The surface this nanobody covers is mostly helical, with nonpolar side chains flanked by charged ones and a strand along one edge. It belongs to the target, a RelE/ParE family plasmid stabilization protein from Collinsella. Nothing here rests on a binding measurement: structures and outcomes alike are computed.

Target: MRCWNVMMVRLVISKRAALEISGIAQYLKDELASPGAASSFIQEFRHQAKLACSFPSSHALCPHPELAQRGYRSFRVGRYVAIYSFTDDCLKILHVFHQS

Starting binder: QVQLVESGGGMVQPGGSLRLSCAASGFSFEFGVMSWVRRAPGKGPEWVSVIGVVFDIMSYADSVEGRFTISRDNAKNTLYLQMNSLKPEDTALYYCARAINRRGDPVYDYWGQGTQVTVSS

Folding the sequences together gives this model.
């Protein structure tokens, strides 16, 4: 992460995370018959990802011990958790899954 | 039922340009992770490009980066591939495909019929 006053870090979403997000949005629209929930999930995901890019170390480490040891962090979108890592210039979303 | 229909292929000289289109129906296109995949004569499928859903983040194979641009228009349920500076090695049948996650593995669950691109002098 570079200094937040100078530049925001670049956002990368892994292929796996992109497919997980797609599957969640599809599930919300099709299985729960809630296109509003699907759109809200995408919008809230976008919002939280931008916050993480602005303040990458502001979120708690991932609760899973092995991921926490590697310095992975997370943010929530509803009942879903996104796992990310970051460097000085890049934040990478690695996984998105249901917290239950 | 899901349909993907590619168009825009043709013959072009090296250095030329083509724009491929893929009309999608039968699923929520705006939530689909979409890819272009090509198959050169006598070869297996080669991934070309992918576009995601949240930020429309795009990725390209090294062989096409800087020359090809993937895009989507969710209002028209259409995926595009702008191909510039075409080379003979770009000659292939180009497919539009939807990617899904199957137990951690990306797979393509729906394919179009393909549109032929031929680059020769």
């Amino acid at each position: 992460m570079r200094c937040w006053n100078v530049m925001m870090v670049r956002l990368v979403i892994s292929k796996r995370a992109a497919l997980e997000i797609s599957g969640i949005a599809q599930y919300l629209k099709d299985e729960l018959a809630s296109p509003g929930a699907a759109s809200s999930f995408i919008q809230e995901f976008r919002h939280q990802a931008k916050l993480a890019c602005s303040f990458p170390s502001s979120h708690a480490l991932c609760p899973h011990p092995e991921l926490a040891q590697r310095g992975y962090r997370s943010f929530r979108v509803g009942r879903y958790v996104a796992i990310y890592s970051f460097t000085d210039d890049c934040l990478k979303i690695l996984h998105v899954f249901h917290q239950s | 039922q899901v349909q993907l229909v590619e168009s825009g292929g043709g013959m072009v000289q090296p250095g030329g340009s083509l724009r491929l289109s893929c009309a999608a129906s039968g699923f929520s296109f705006e939530f689909g992770v979409m890819s272009w995949v090509r198959r050169a004569p006598g070869k297996g499928p080669e991934w070309v490009s992918v576009i995601g859903v949240v930020f429309d983040i795009m990725s390209y194979a090294d062989s096409v980066e800087g020359r090809f641009t993937i895009s989507r228009d969710n209002a028209k349920n259409t995926l595009y591939l702008q191909m510039n500076s075409l080379k003979p090695e770009d000659t292939a049948l180009y497919y539009c495909a939807r990617a899904i996650n199957r137990r951690g593995d990306p797979v393509y669950d729906y394919w179009g019929q393909g549109t032929q691109v031929t680059v020769s002098s």

Numbering runs sequentially along each chain, without an antibody scheme.

## Trial 1: V54Q

Is the V54Q variant predicted to be the better binder?

Prediction: No, worse than the start. Val54, in the binder's CDR2 loop, rests against target Ile21, Phe45 and Arg46. The variant cannot be placed reliably, but a polar amide probably suits this largely nonpolar pocket poorly.

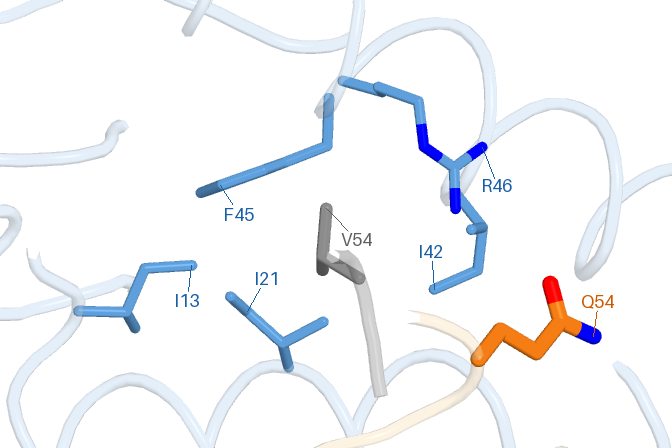
V54Q laid onto the earlier pose, with the old side chain gray, the new one orange, and target residues including Ile21, Phe45 and Arg46 blue. Each close-up shows one of several predicted models, with close polar atoms joined by dashes; the text goes by what most predictions agree on, which may be fewer bonds.

## Trial 2: F31G

Would switching to F31G improve our design?

Prediction: No, a setback. In CDR1, Phe31 covers target Ala25, Lys29, Ala38 and Ile42. No dependable pose emerges with glycine, which presumably leaves that patch bare and loosens the loop.

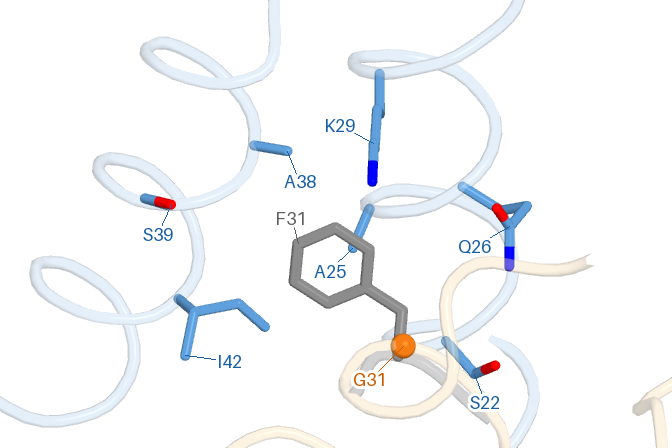
F31G laid onto the earlier pose, near target Ala25, Lys29, Ala38 and Ile42.

## Trial 3: I57Q

Claim: I57Q is expected to bind better than the start. Agree or disagree?

Prediction: Agree, and the change is kept. Ile57 in CDR2 leans on target Ile13, whereas glutamine only grazes Leu11, Val12 and Ile13. Binder Val53 and Gly104 also lose interactions, so the contacts do not explain the gain.

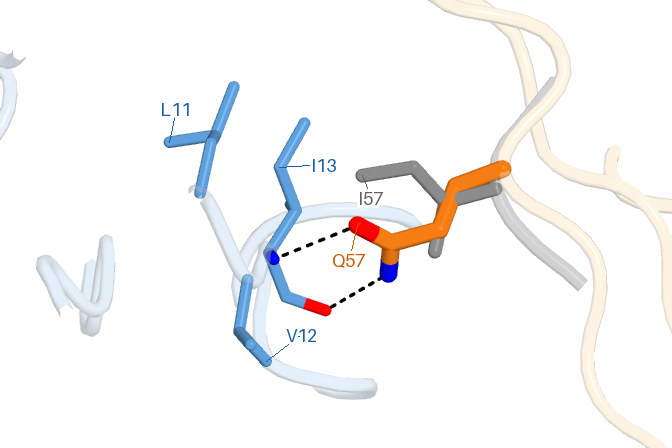
I57Q beside target Leu11, Val12 and Ile13.

## Trial 4: Q57V

Would Q57V disrupt modelled binding?

Prediction: Yes, it weakens. Glutamine's light touch on the target strand gives way to no lasting contact, perhaps because valine is too short.

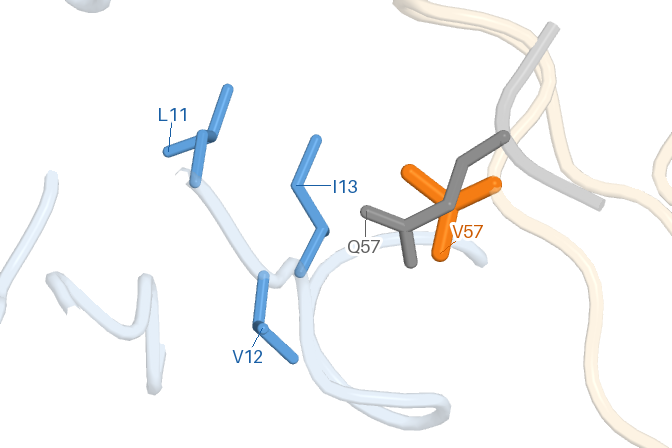
Q57V beside target Leu11, Val12 and Ile13.

## Trial 5: V54I

Is V54I predicted to beat the best design so far?

Prediction: No, it is comparable, so valine stays. Isoleucine keeps target Ile13, Ile21 and Phae45 while trading packing against Arg46 for Ile42. The pocket seems to accept a slightly larger nonpolar group without rewarding it.

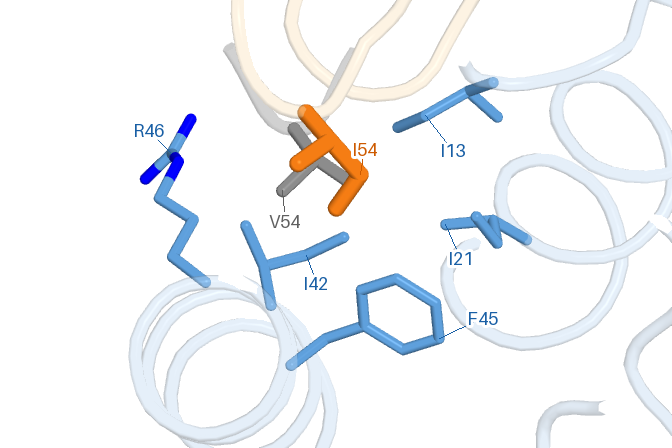
V54I among target Ile13, Ile21, Ile42, Phe45 and Arg46.

## Trial 6: N101L

Would adopting N101L improve our design?

Prediction: Yes, an improvement, and it carries forward. Asn101 in CDR3 touches target Leu19; leucine reaches Glu20 as well and plausibly makes a better nonpolar partner for Leu19. Binder Val53 also regains target Ile21, and binder Gly104 its backbone hydrogen bond to target Arg16.

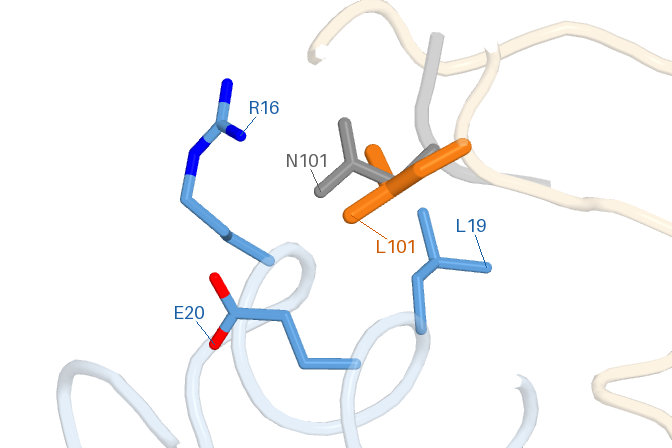
N101L near target Arg16, Leu19 and Glu20.

## Trial 7: V54P

Claim: V54P outdoes the best design so far. Agree or disagree?

Prediction: Agree, and proline is kept. It retains valine's contacts with target Ile13, Ile21, Phe45 and Arg46, including the backbone hydrogen bond to Arg46, and adds Ile42, although binder Val53 eases off target Ile21. The ring may fill the pocket more snugly while stiffening the loop.

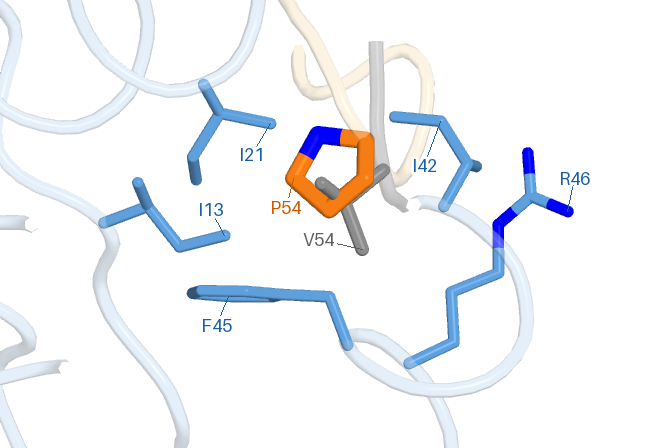
V54P among target Ile13, Ile21, Ile42, Phe45 and Arg46.

## Trial 8: P54A

Would P54A impair computed binding?

Prediction: Yes, it suffers. Alanine preserves the backbone hydrogen bond to target Arg46 but nestles against Phae45 alone. A methyl group probably leaves the pocket underfilled.

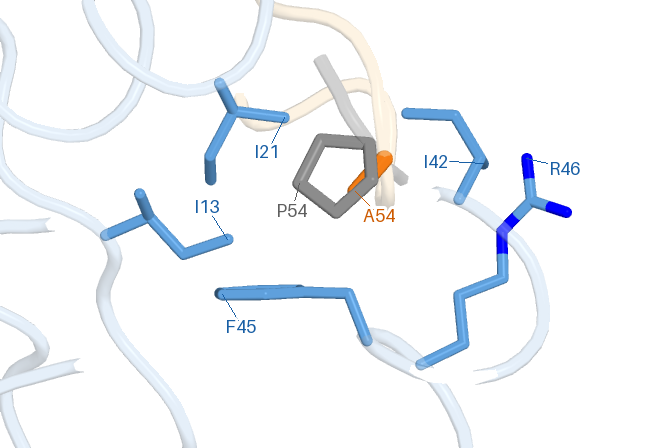
P54A among target Ile13, Ile21, Ile42, Phae45 and Arg46.

## Trial 9: A99L

Is A99L predicted to give the better binder?

Prediction: No, a comparable one, and alanine stays. Ala99 in CDR3 just brushes target Leu19, while leucine presses against it. Since binder Leu101 already contacts that residue, more coverage may add little.

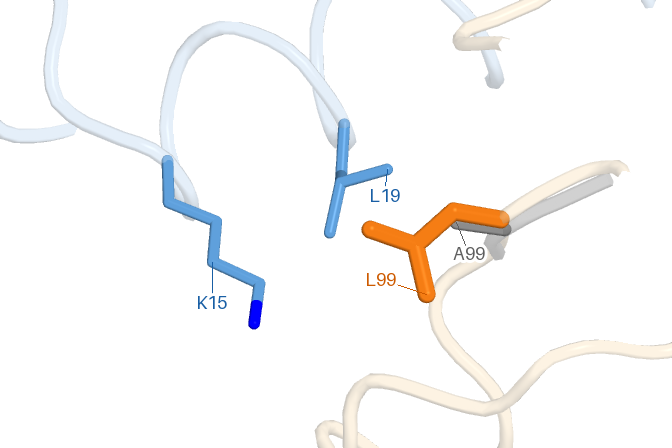
A99L near target Lys15 and Leu19.

## Trial 10: Q57T

Would moving to Q57T be an improvement?

Prediction: No, a step back. Binder Gln57 now lies against target Ile13, and threonine holds no persistent contact. Like valine, it is short and branched, which suggests that polarity alone is insufficient here.

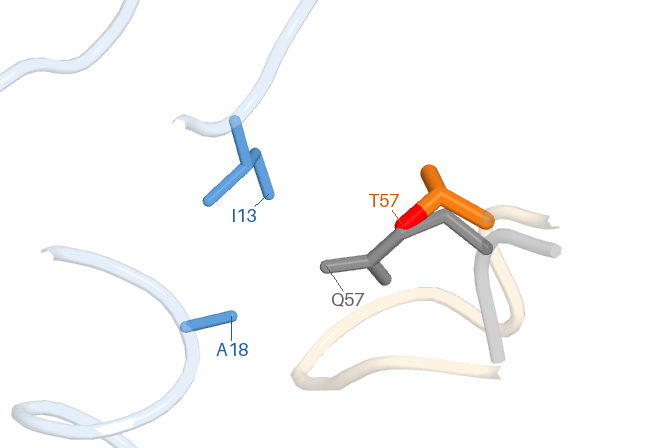
Q57T near target Ile13 and Ala18.

## Trial 11: G104D

Claim: G104D strengthens predicted binding. Agree or disagree?

Prediction: Disagree; it is about equal, and glycine remains. Aspartate keeps this CDR3 position's backbone hydrogen bond to target Arg16, adding packing and a salt bridge with it. The cost of stripping water from the charges may cancel their attraction.

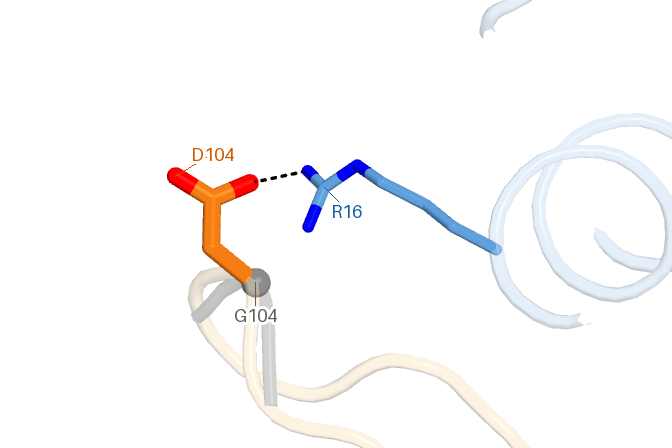
G104D beside target Arg16.

## Trial 12: V53W

Would V53W disrupt modelled binding?

Prediction: Yes, severely. Val53 in CDR2 only skims the target, whereas tryptophan presses on its Ile21, Ser22, Ala25 and Ile42. Meanwhile binder Ser28, Phe31 and Pro54 lose packing with target Lys29, Ile42 and Ile13, respectively. The bulky ring appears to crowd out its neighbours.

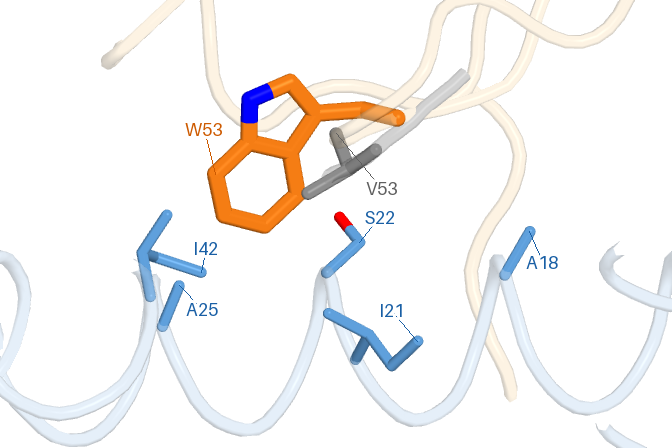
V53W near target Ile21, Ser22, Ala25 and Ile42.

## Trial 13: V53H

Is the V53H variant predicted to bind better?

Prediction: No, far worse. Histidine settles against target Ile21 and Ile42, and binder Ser28 loses packing with target Lys29. New contacts from binder Phe55 and Gln57 do not compensate. As with tryptophan, a ring may be too large for valine's space.

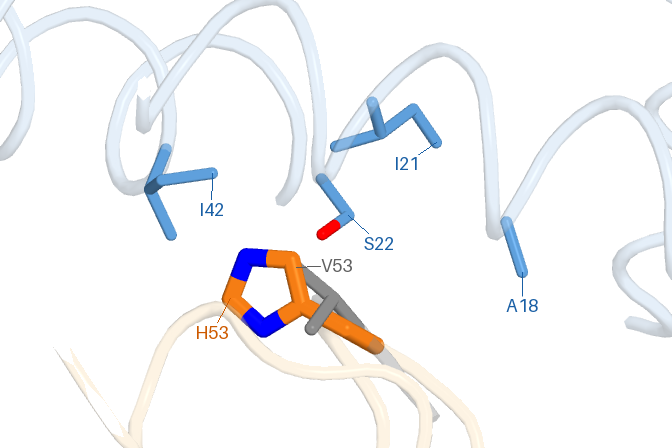
V53H near target Ala18, Ile21, Ser22 and Ile42.

## Trial 14: Q57M

Would trading the best design so far for Q57M help?

Prediction: No, a setback. Methionine contacts target Ile13 just as glutamine does, so reach alone cannot explain this position. Glutamine's combination of length and a polar tip may matter; binder Ser28 also loses packing with target Lys29.

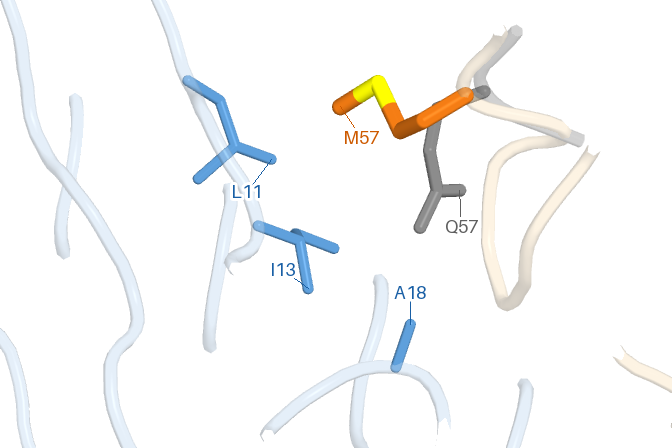
Q57M near target Leu11, Ile13 and Ala18.

## Trial 15: G104A

Claim: G104A is expected to be the better binder. Agree or disagree?

Prediction: Disagree; it is about level, so glycine stays. The hydrogen bond to target Arg16 persists, as it does with aspartate, presumably because the binder's backbone supplies it.

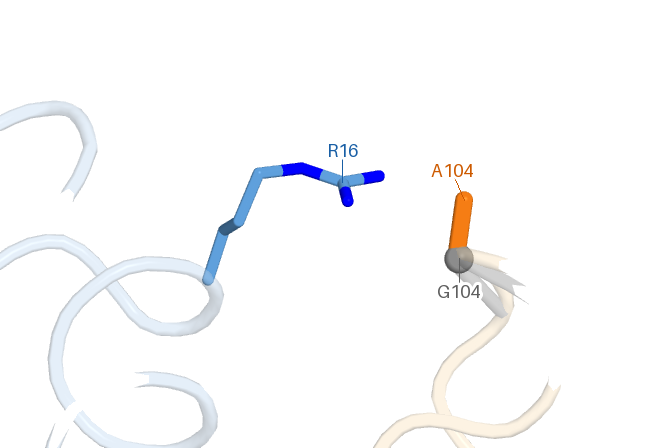
G104A beside target Arg16.

## Trial 16: P106F

Would P106F weaken computed binding?

Prediction: No, it looks undisturbed, and proline remains. Pro106 in CDR3 sits against target Leu19, and phenylalanine extends to Lys15 too. Touching a flexible lysine may be worth little.

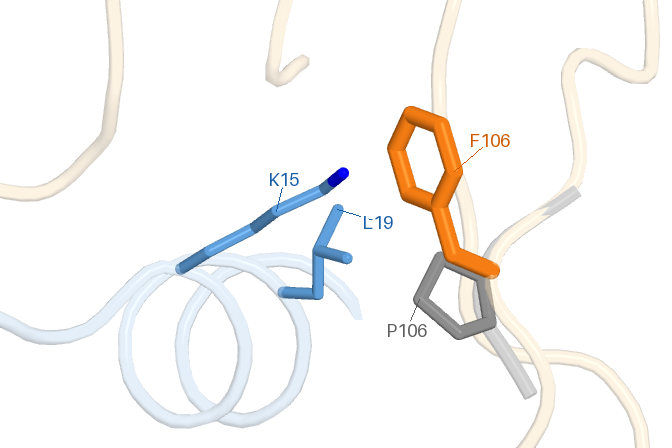
P106F beside target Lys15 and Leu19.

## Trial 17: S28E

Is S28E predicted to bind more tightly?

Prediction: No, about the same, and serine stays. In CDR1, glutamate replaces serine's hydrogen bond and packing with target Lys29 by a salt bridge, keeping the backbone bond to target Gln26. This looks like an even exchange.

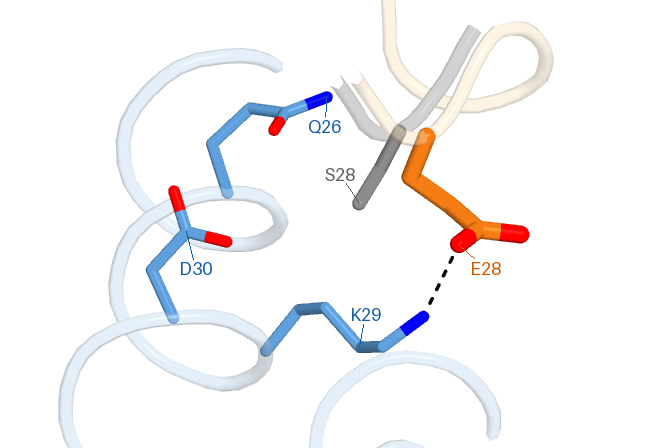
S28E near target Gln26, Lys29 and Asp30.

## Trial 18: S28N

Would switching to S28N improve our design?

Prediction: No, it is a sideways move and is not kept. Asparagine gains hydrogen bonds to target Gln26 and Asp30 but gives up the one to Lys29. Competition from water may limit the value of such bonds.

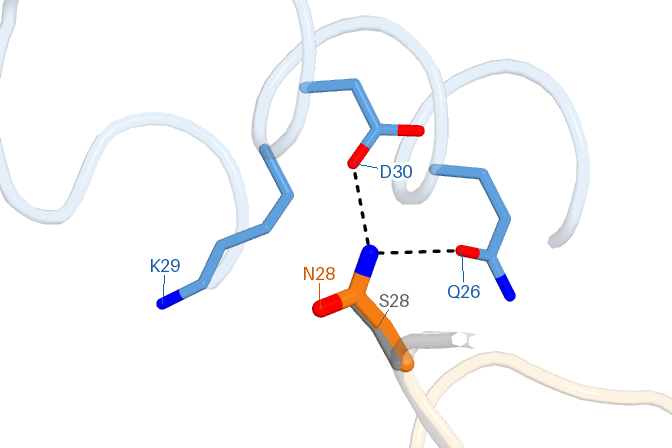
S28N near target Gln26, Lys29 and Asp30.

## What the target wants

The best design overall carries V54P+I57Q+N101L and is predicted to bind far better than the start, with a confidently modelled interface.

Final binder: QVQLVESGGGMVQPGGSLRLSCAASGFSFEFGVMSWVRRAPGKGPEWVSVIGVPFDQMSYADSVEGRFTISRDNAKNTLYLQMNSLKPEDTALYYCARAILRRGDPVYDYWGQGTQVTVSS

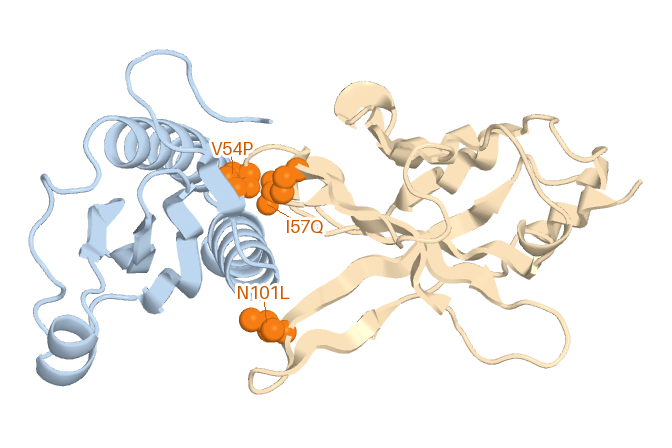
The final complex, target pale blue and binder pale orange, with the side chains changed by V54P+I57Q+N101L as orange spheres.

The predictions favor a nonpolar core on the binder: Phe31 over target Ala25, Ala38 and Ile42, Pro54 in the pocket around target Ile21 and Phe45, and Leu101 against target Leu19. Binder Val33 and Phe55 also line the interface but go untested. Beside the target strand, long, polar Gln57 is preferred to every alternative tried, for reasons the contacts leave unclear.

Added salt bridges, hydrogen bonds or packing at binder positions 28, 99, 104 and 106 bring no clear predicted benefit. The predictions argue against stripping the side chain from position 31, against a polar or undersized residue at 54, and most strongly against replacing the compact Val53 with an aromatic ring.